# Reading an antibody interface with a Cro-like protein

The target was a Cro-like protein: MTFNVNRLKAERIAANMTQEEVAERLGKKRTWYAKKESGITNVGVDDLAAIASVLNVTDVSIFFTKNVPETQHLYKKE

The starting design was an antibody Fv: VH: QVQLVQSGAEVKKPGASVKVSCKASGYTSPNFVIHWVRQAPGQGLEWMGYIFVPLGIAKYNEKFKGKATMTSDTSASTAYMELSSLRSDDTAVYYCAREEPKSRALAYWGQGTTVTVSS VL: DIVMTQSPSTLSASVGDRVTITCKASQSIDTKLAWYQQKPGKAPKLLISDASSLQSGVPSRFSGSGSGTEFTLTISSLQPDDFATYFCQQNYGTPLTFGQGTKLEIK

Folding the sequences together gives this model.
């Protein structure tokens, strides 16, 4: 199972939030959160719990995927 | 229905502090943001900041840093705002308000708490 | 800070009139604009979110429009219950800011 940064982005967009808005509620800078969402820095357990709380996601398992074929699409709202 | 009930009116002397509470009820979601808005007598509305209640993390309007301290008690669904070193120009009605999730407009308002600072 | 400027500051009108209140933002706020009604001694009441979305329970004579920097609130046929102060407010960025208010008075 791997952490899916595209699902993280999709859930933020579904919540109608910018990266800056998520970061503010976490007491962090926008760039800190942007690095998590782009995969530059890892999302630790405590970070994931806090981010999920901000995004109102109660089932964090949605952020993890099996290694699936590249053609499988993730839902996105822009 | 979401309702916000604030603590009662306060009369304080200059230099004192006051802590206003804002209790939320009727929630179906555990995650919420409470904003604080003040209105001086005969004046418009002024945003003071918000608190993300589940984490107790606040964002302040710079004008009120050092004056206001926002805290929360998630288990009680209650937000607090403490005003320190009160002065006569802190006399106002203080509202709490909750965001609507998608629009983040202030859809739910407390009844207001009047704080009067007089010598 | 994003400055919100309302016009007019005071508006006198009669029951049945069509009234329009304008709100201008100092920069583009997309559609991140809300309208509130406030009566003396009462908390503000949300009328419109996202520039044009009418809140549940708000009479259909209220409507909002605009995007970017200019926004309007319209009351199509003024009723006695509508005499109040109206505020616009941006939620595009913190600090959140309100317009100075428009007092709607009976003529």

Every structure and binding outcome here came from prediction, and nothing was measured. Numbering runs sequentially along each chain. Antibody residues are marked heavy or light, and all others are the target's.

The starting design sat around the target's helical Arg25. Heavy Glu99 formed a salt bridge with it, while heavy Val33, Tyr50, Phe52 and Ile57 packed against it. CDR-H1 reached Ser53 and Asn56, and CDR-H3 met Asn16 and Glu21.

1. The first round changed light lysine 32 to arginine in CDR-L1, where the lysine only grazed Asn16. The model said the swap strengthened the interface, making this the current lead. The arginine formed a salt bridge with Glu21, probably helped by its longer reach and broader charged group.

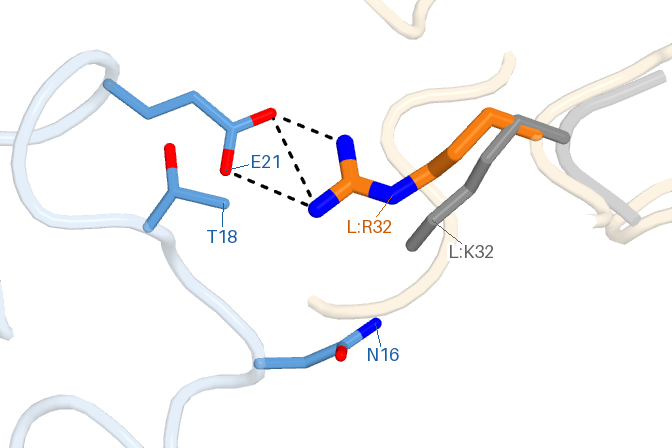
Light lysine 32 to arginine near Asn16, Thr18 and Glu21, with the old side chain gray, the new one orange and target residues blue. Only one of the repeated predictions is pictured each time, with dashes for its possible hydrogen bonds; the text counts only contacts that most of the models share.

2. This round paired heavy tyrosine 50 to histidine with heavy arginine 104 to aspartate. The CDR-H2 tyrosine hydrogen-bonded to Glu24 and lay against Arg25; the CDR-H3 arginine bonded to Ala15's backbone and touched Met17. Predicted binding went down sharply. No reliable pose emerged, though an acid near Glu21 could plausibly have been repelled.

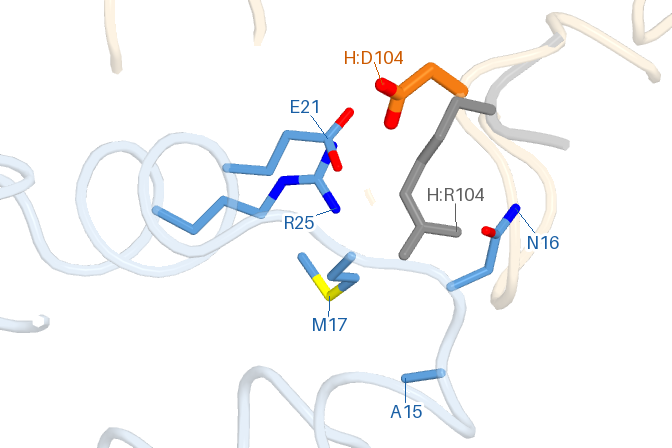
Heavy arginine 104 to aspartate, overlaid on the earlier pose near Ala15, Met17, Glu21 and Arg25.

3. Next came heavy asparagine 31 to aspartate, at a CDR-H1 hydrogen bond to Asn56, and heavy tyrosine 50 to glutamine, beside Glu24 and Arg25. The pair decreased predicted affinity. The aspartate bonded to Ser53 instead, and the glutamine hardly reached the ring's former partners. Either change could have been responsible.

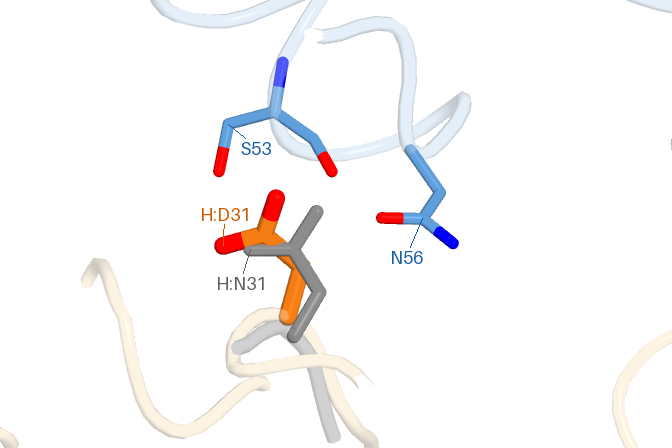
Heavy asparagine 31 to aspartate near Ser53 and Asn56.

4. Heavy arginine 104 to proline replaced a residue that contacted Ala15 and Met17 but sat near the like charge of Arg25. The modelled interface weakened. Proline only brushed Asn16, and heavy Lys102 lost its backbone bond to that residue. The lost contacts apparently outweighed any relief from repulsion.

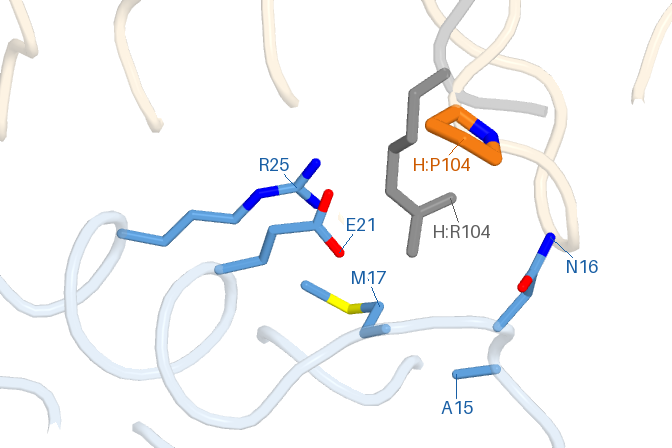
Heavy arginine 104 to proline near Ala15, Asn16, Met17 and Arg25.

5. Heavy serine 29 to proline altered a CDR-H1 residue in faint contact with Asn56. Predicted binding went up, and this became the current lead. Proline itself touched little, but heavy Pro30 now met Asn56, and heavy Asn31 gained a backbone bond with Ser53 and packing against Val54. The ring may have stiffened the loop in a useful shape.

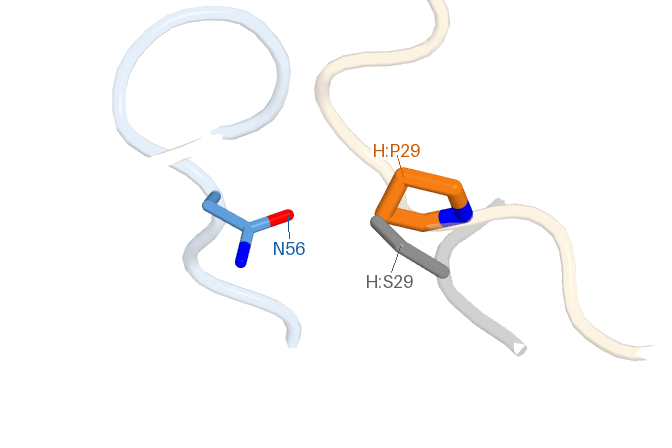
Heavy serine 29 to proline beside Asn56.

6. This round combined heavy valine 33 to tyrosine with heavy tyrosine 50 to glutamine. The valine rested against Arg25, and the original tyrosine bonded to Glu24. Computed affinity decreased greatly, with no dependable pose. Crowding near Arg25 and loss of the Glu24 bond were both possible causes.

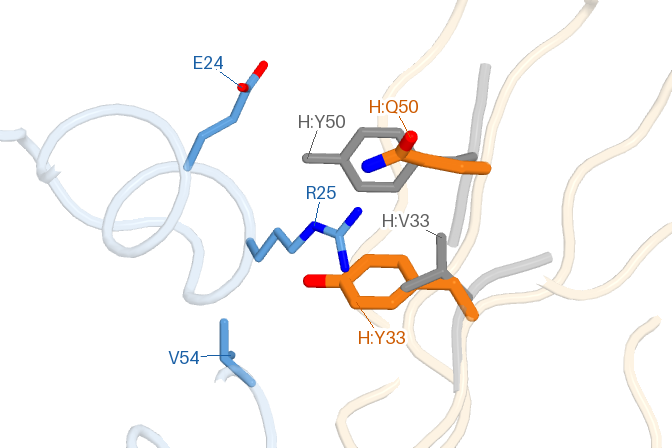
Heavy valine 33 to tyrosine and tyrosine 50 to glutamine near Glu24, Arg25 and Val54.

7. Light arginine 32 to tyrosine came with light asparagine 91 to serine. The arginine held Glu21 and Asn16's backbone, while the CDR-L3 asparagine skimmed Glu21. The model said the swaps weakened the interface. Tyrosine scarcely met Asn16 and serine made no lasting contact, leaving the missing salt bridge as the likeliest cause.

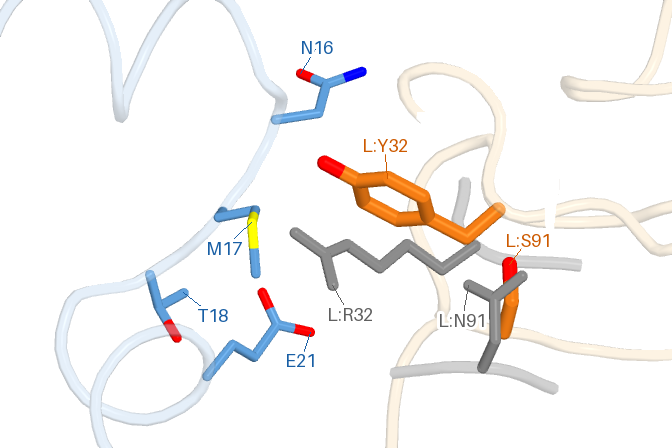
Light arginine 32 to tyrosine and asparagine 91 to serine near Asn16 and Glu21.

8. Heavy asparagine 31 to aspartate was tried alone. By now the asparagine had hydrogen bonds with Arg25, Ser53, Val54 and Asn56, several involving backbone atoms. Predicted binding fell steeply, and the complex could not be placed reliably. Aspartate lacks the amide's hydrogen-bond donor, and its charge may have been unwelcome beside backbone carbonyls.

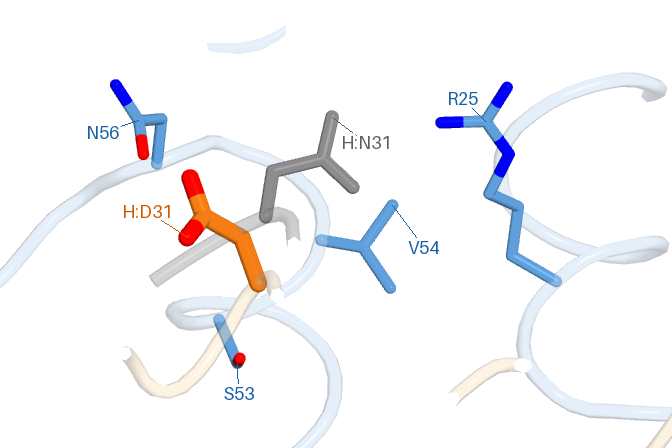
Heavy asparagine 31 to aspartate, overlaid on the earlier pose near Arg25, Ser53, Val54 and Asn56.

9. Heavy asparagine 31 to tyrosine changed that same network, alongside heavy threonine 28 to isoleucine at a position without steady target contact. The pair increased predicted affinity, and both entered the current lead. Tyrosine kept the bonds to Arg25, Ser53 and Asn56 and added packing against Arg25. Isoleucine stayed clear of the target, so the ring seemed the likelier contributor, though neither swap was tested alone.

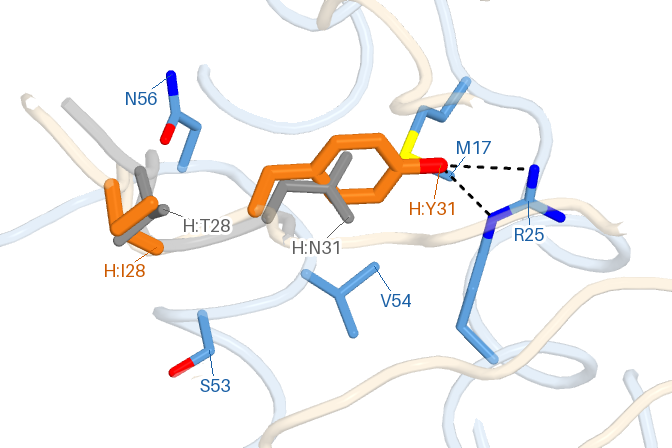
Heavy asparagine 31 to tyrosine and threonine 28 to isoleucine, with Arg25, Ser53, Val54 and Asn56.

10. Heavy proline 29 to leucine accompanied heavy lysine 102 to tyrosine. The proline grazed Asn56; the CDR-H3 lysine lay against Ala15 and bonded through its backbone to Asn16. The modelled interface weakened severely. Without a trustworthy pose, the loss could not be assigned to either loop.

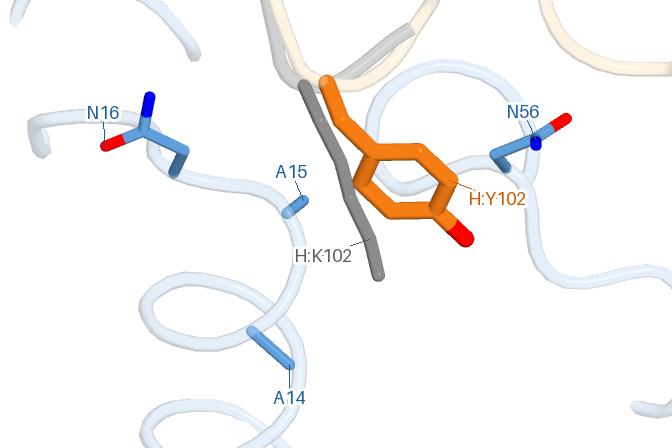
Heavy lysine 102 to tyrosine, overlaid on the earlier pose near Ala14, Ala15 and Asn16.

11. This round joined heavy tyrosine 31 to phenylalanine with heavy isoleucine 57 to serine. The tyrosine bonded to Arg25, and the CDR-H2 isoleucine covered Leu26 and Gly27. Predicted binding went far down. Phenylalanine lay against Ser53, Asn56 and Thr58, which heavy Pro30 no longer covered. Serine's new bond to Arg25's backbone apparently could not compensate.

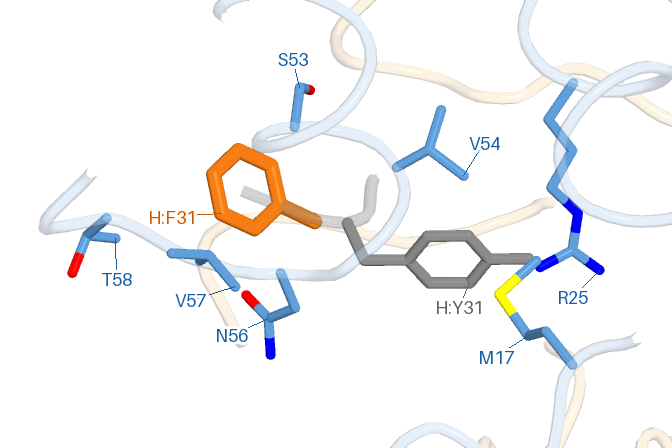
Heavy tyrosine 31 to phenylalanine near Arg25, Ser53, Asn56 and Thr58.

12. Heavy lysine 102 to glutamine changed only the residue contacting Ala15 and Asn16. Computed affinity decreased greatly, and no pose was convincing. Glutamine could in principle make the same backbone bond, so lysine's charge or long aliphatic stem probably mattered.

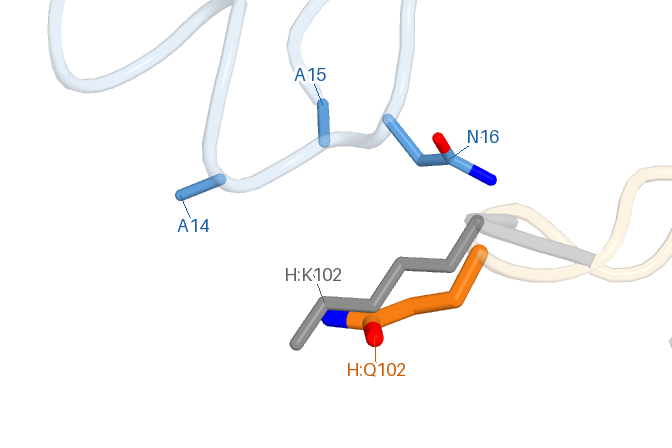
Heavy lysine 102 to glutamine, overlaid on the earlier pose near Ala14, Ala15 and Asn16.

13. Heavy tyrosine 31 to phenylalanine, now alone, removed just the hydroxyl from the residue bonded to Arg25. The model said this greatly weakened the interface. The ring again left Arg25 for Ser53, Asn56 and Thr58, and heavy Pro30 lost its packing. The hydroxyl probably anchored the ring, and its removal could account for round 11.

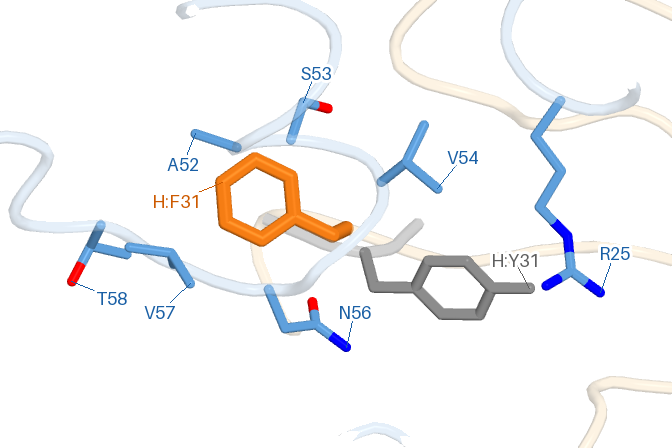
Heavy tyrosine 31 to phenylalanine with Arg25, Ser53, Val54, Asn56 and Thr58.

14. Heavy leucine 55 to phenylalanine enlarged a CDR-H2 residue nestled against Leu26 and Ala50. Predicted binding went down. The ring kept only Ala50, and heavy Ile57 lost Gly27, suggesting that a branched side chain fitted this hydrophobic patch better.

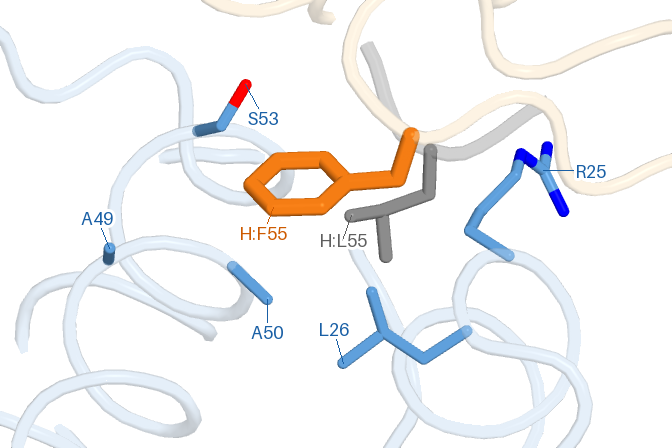
Heavy leucine 55 to phenylalanine near Leu26 and Ala50.

15. Heavy tyrosine 31 to glutamine came with heavy phenylalanine 52 to glutamate. Both rings contacted Arg25, Ser53 and Val54. Expected affinity decreased sharply. Glutamine held only Ser53, while glutamate hardly reached Arg25 or Val54. Polar side chains seemed a poor substitute for aromatic packing, even with a charge opposite to Arg25's.

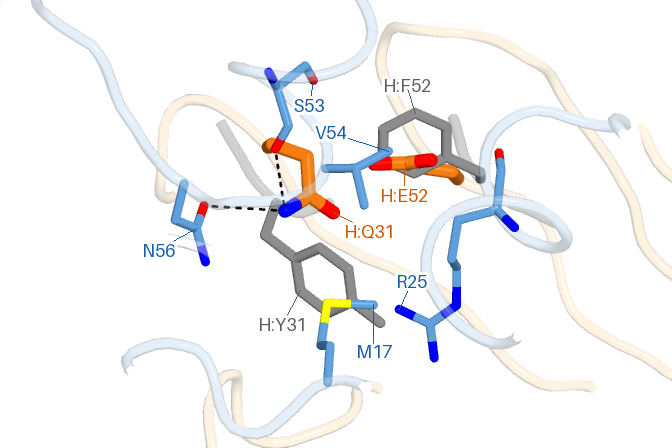
Heavy tyrosine 31 to glutamine and phenylalanine 52 to glutamate near Arg25, Ser53 and Val54.

16. Heavy proline 30 to glycine replaced a ring lying against Ser53, Asn56 and Thr58. The modelled interface weakened. Glycine made only glancing contacts, and heavy Tyr31 lost its backbone bond with Ser53, consistent with less packing and a looser loop.

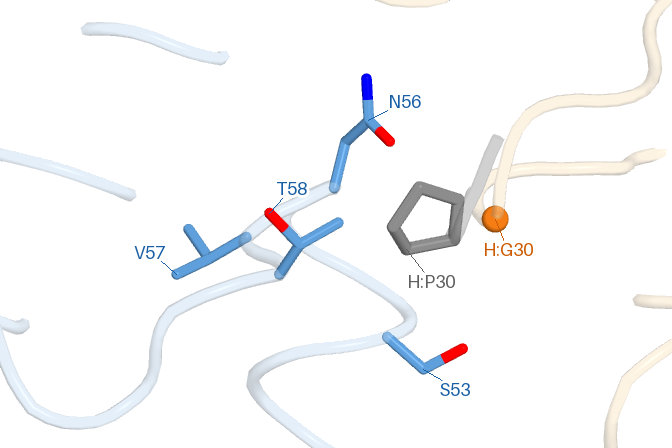
Heavy proline 30 to glycine near Ser53, Asn56 and Thr58.

17. Light threonine 94 to asparagine changed a CDR-L3 residue that now just brushed Glu24. Predicted binding stayed about level, and the current lead was retained. Asparagine hydrogen-bonded to Glu24, perhaps gaining little over the bonds both could make with water.

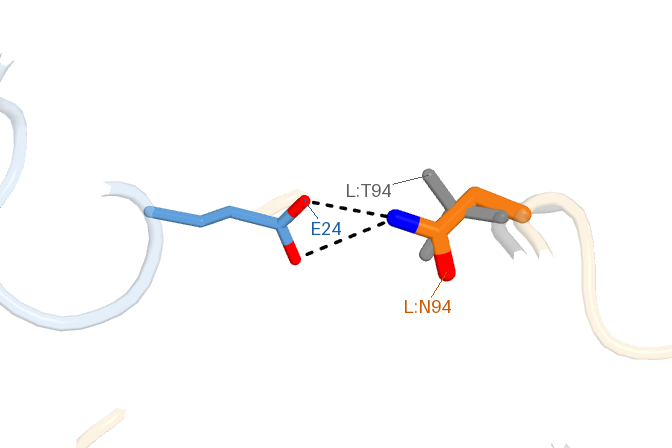
Light threonine 94 to asparagine beside Glu24.

18. Light asparagine 91 to valine replaced a residue in marginal contact with Glu21. The swap did not appreciably alter predicted affinity and was not kept. Valine made no steady contact. Heavy Arg104 traded Glu21 for Ala15 and Met17, possibly an even exchange.

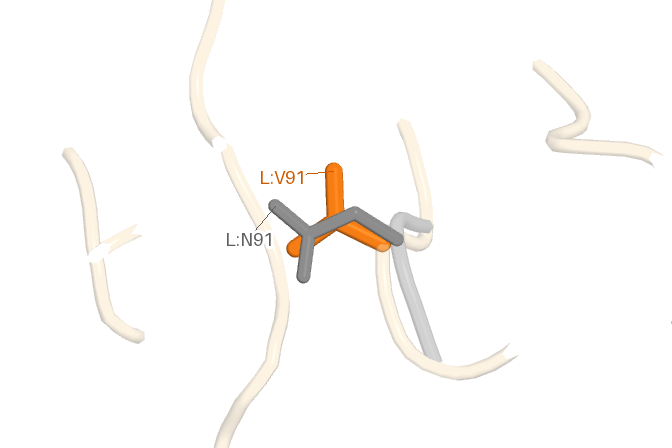
Light asparagine 91 to valine, with no target residue close enough to draw.

The best design came from round 9 and was predicted to bind far better than the start. It carried light lysine 32 to arginine, heavy threonine 28 to isoleucine, heavy serine 29 to proline and heavy asparagine 31 to tyrosine.

Its sequence was: VH: QVQLVQSGAEVKKPGASVKVSCKASGYIPPYFVIHWVRQAPGQGLEWMGYIFVPLGIAKYNEKFKGKATMTSDTSASTAYMELSSLRSDDTAVYYCAREEPKSRALAYWGQGTTVTVSS VL: DIVMTQSPSTLSASVGDRVTITCKASQSIDTRLAWYQQKPGKAPKLLISDASSLQSGVPSRFSGSGSGTEFTLTISSLQPDDFATYFCQQNYGTPLTFGQGTKLEIK

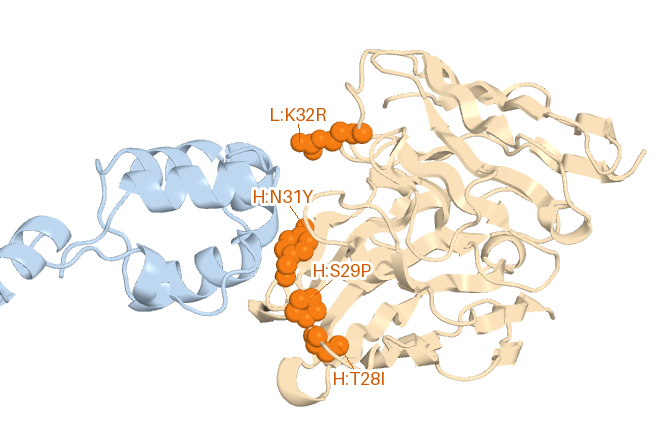
The final complex, with the target pale blue, the binder pale orange and side chains differing from the start as orange spheres.

Against this target, the predictions favored surrounding Arg25 with aromatic rings at heavy 31, 50 and 52, beside the salt bridge from heavy Glu99, which was never varied. The ring at heavy 31 needed its hydroxyl. They also favored prolines at heavy 29 and 30 near Asn56, leucine at heavy 55 against Leu26 and Ala50, lysine at heavy 102 against Ala15, and arginines at light 32 and heavy 104 near Glu21. Light 91 and 94 each tolerated a swap. The changes to avoid were aspartate or phenylalanine at heavy 31, glycine at heavy 30, a bulkier ring at heavy 55, and removal of either CDR-H3 positive charge at the interface. Replacing heavy Tyr50 or Phe52 also fared poorly, although that evidence came only from paired swaps.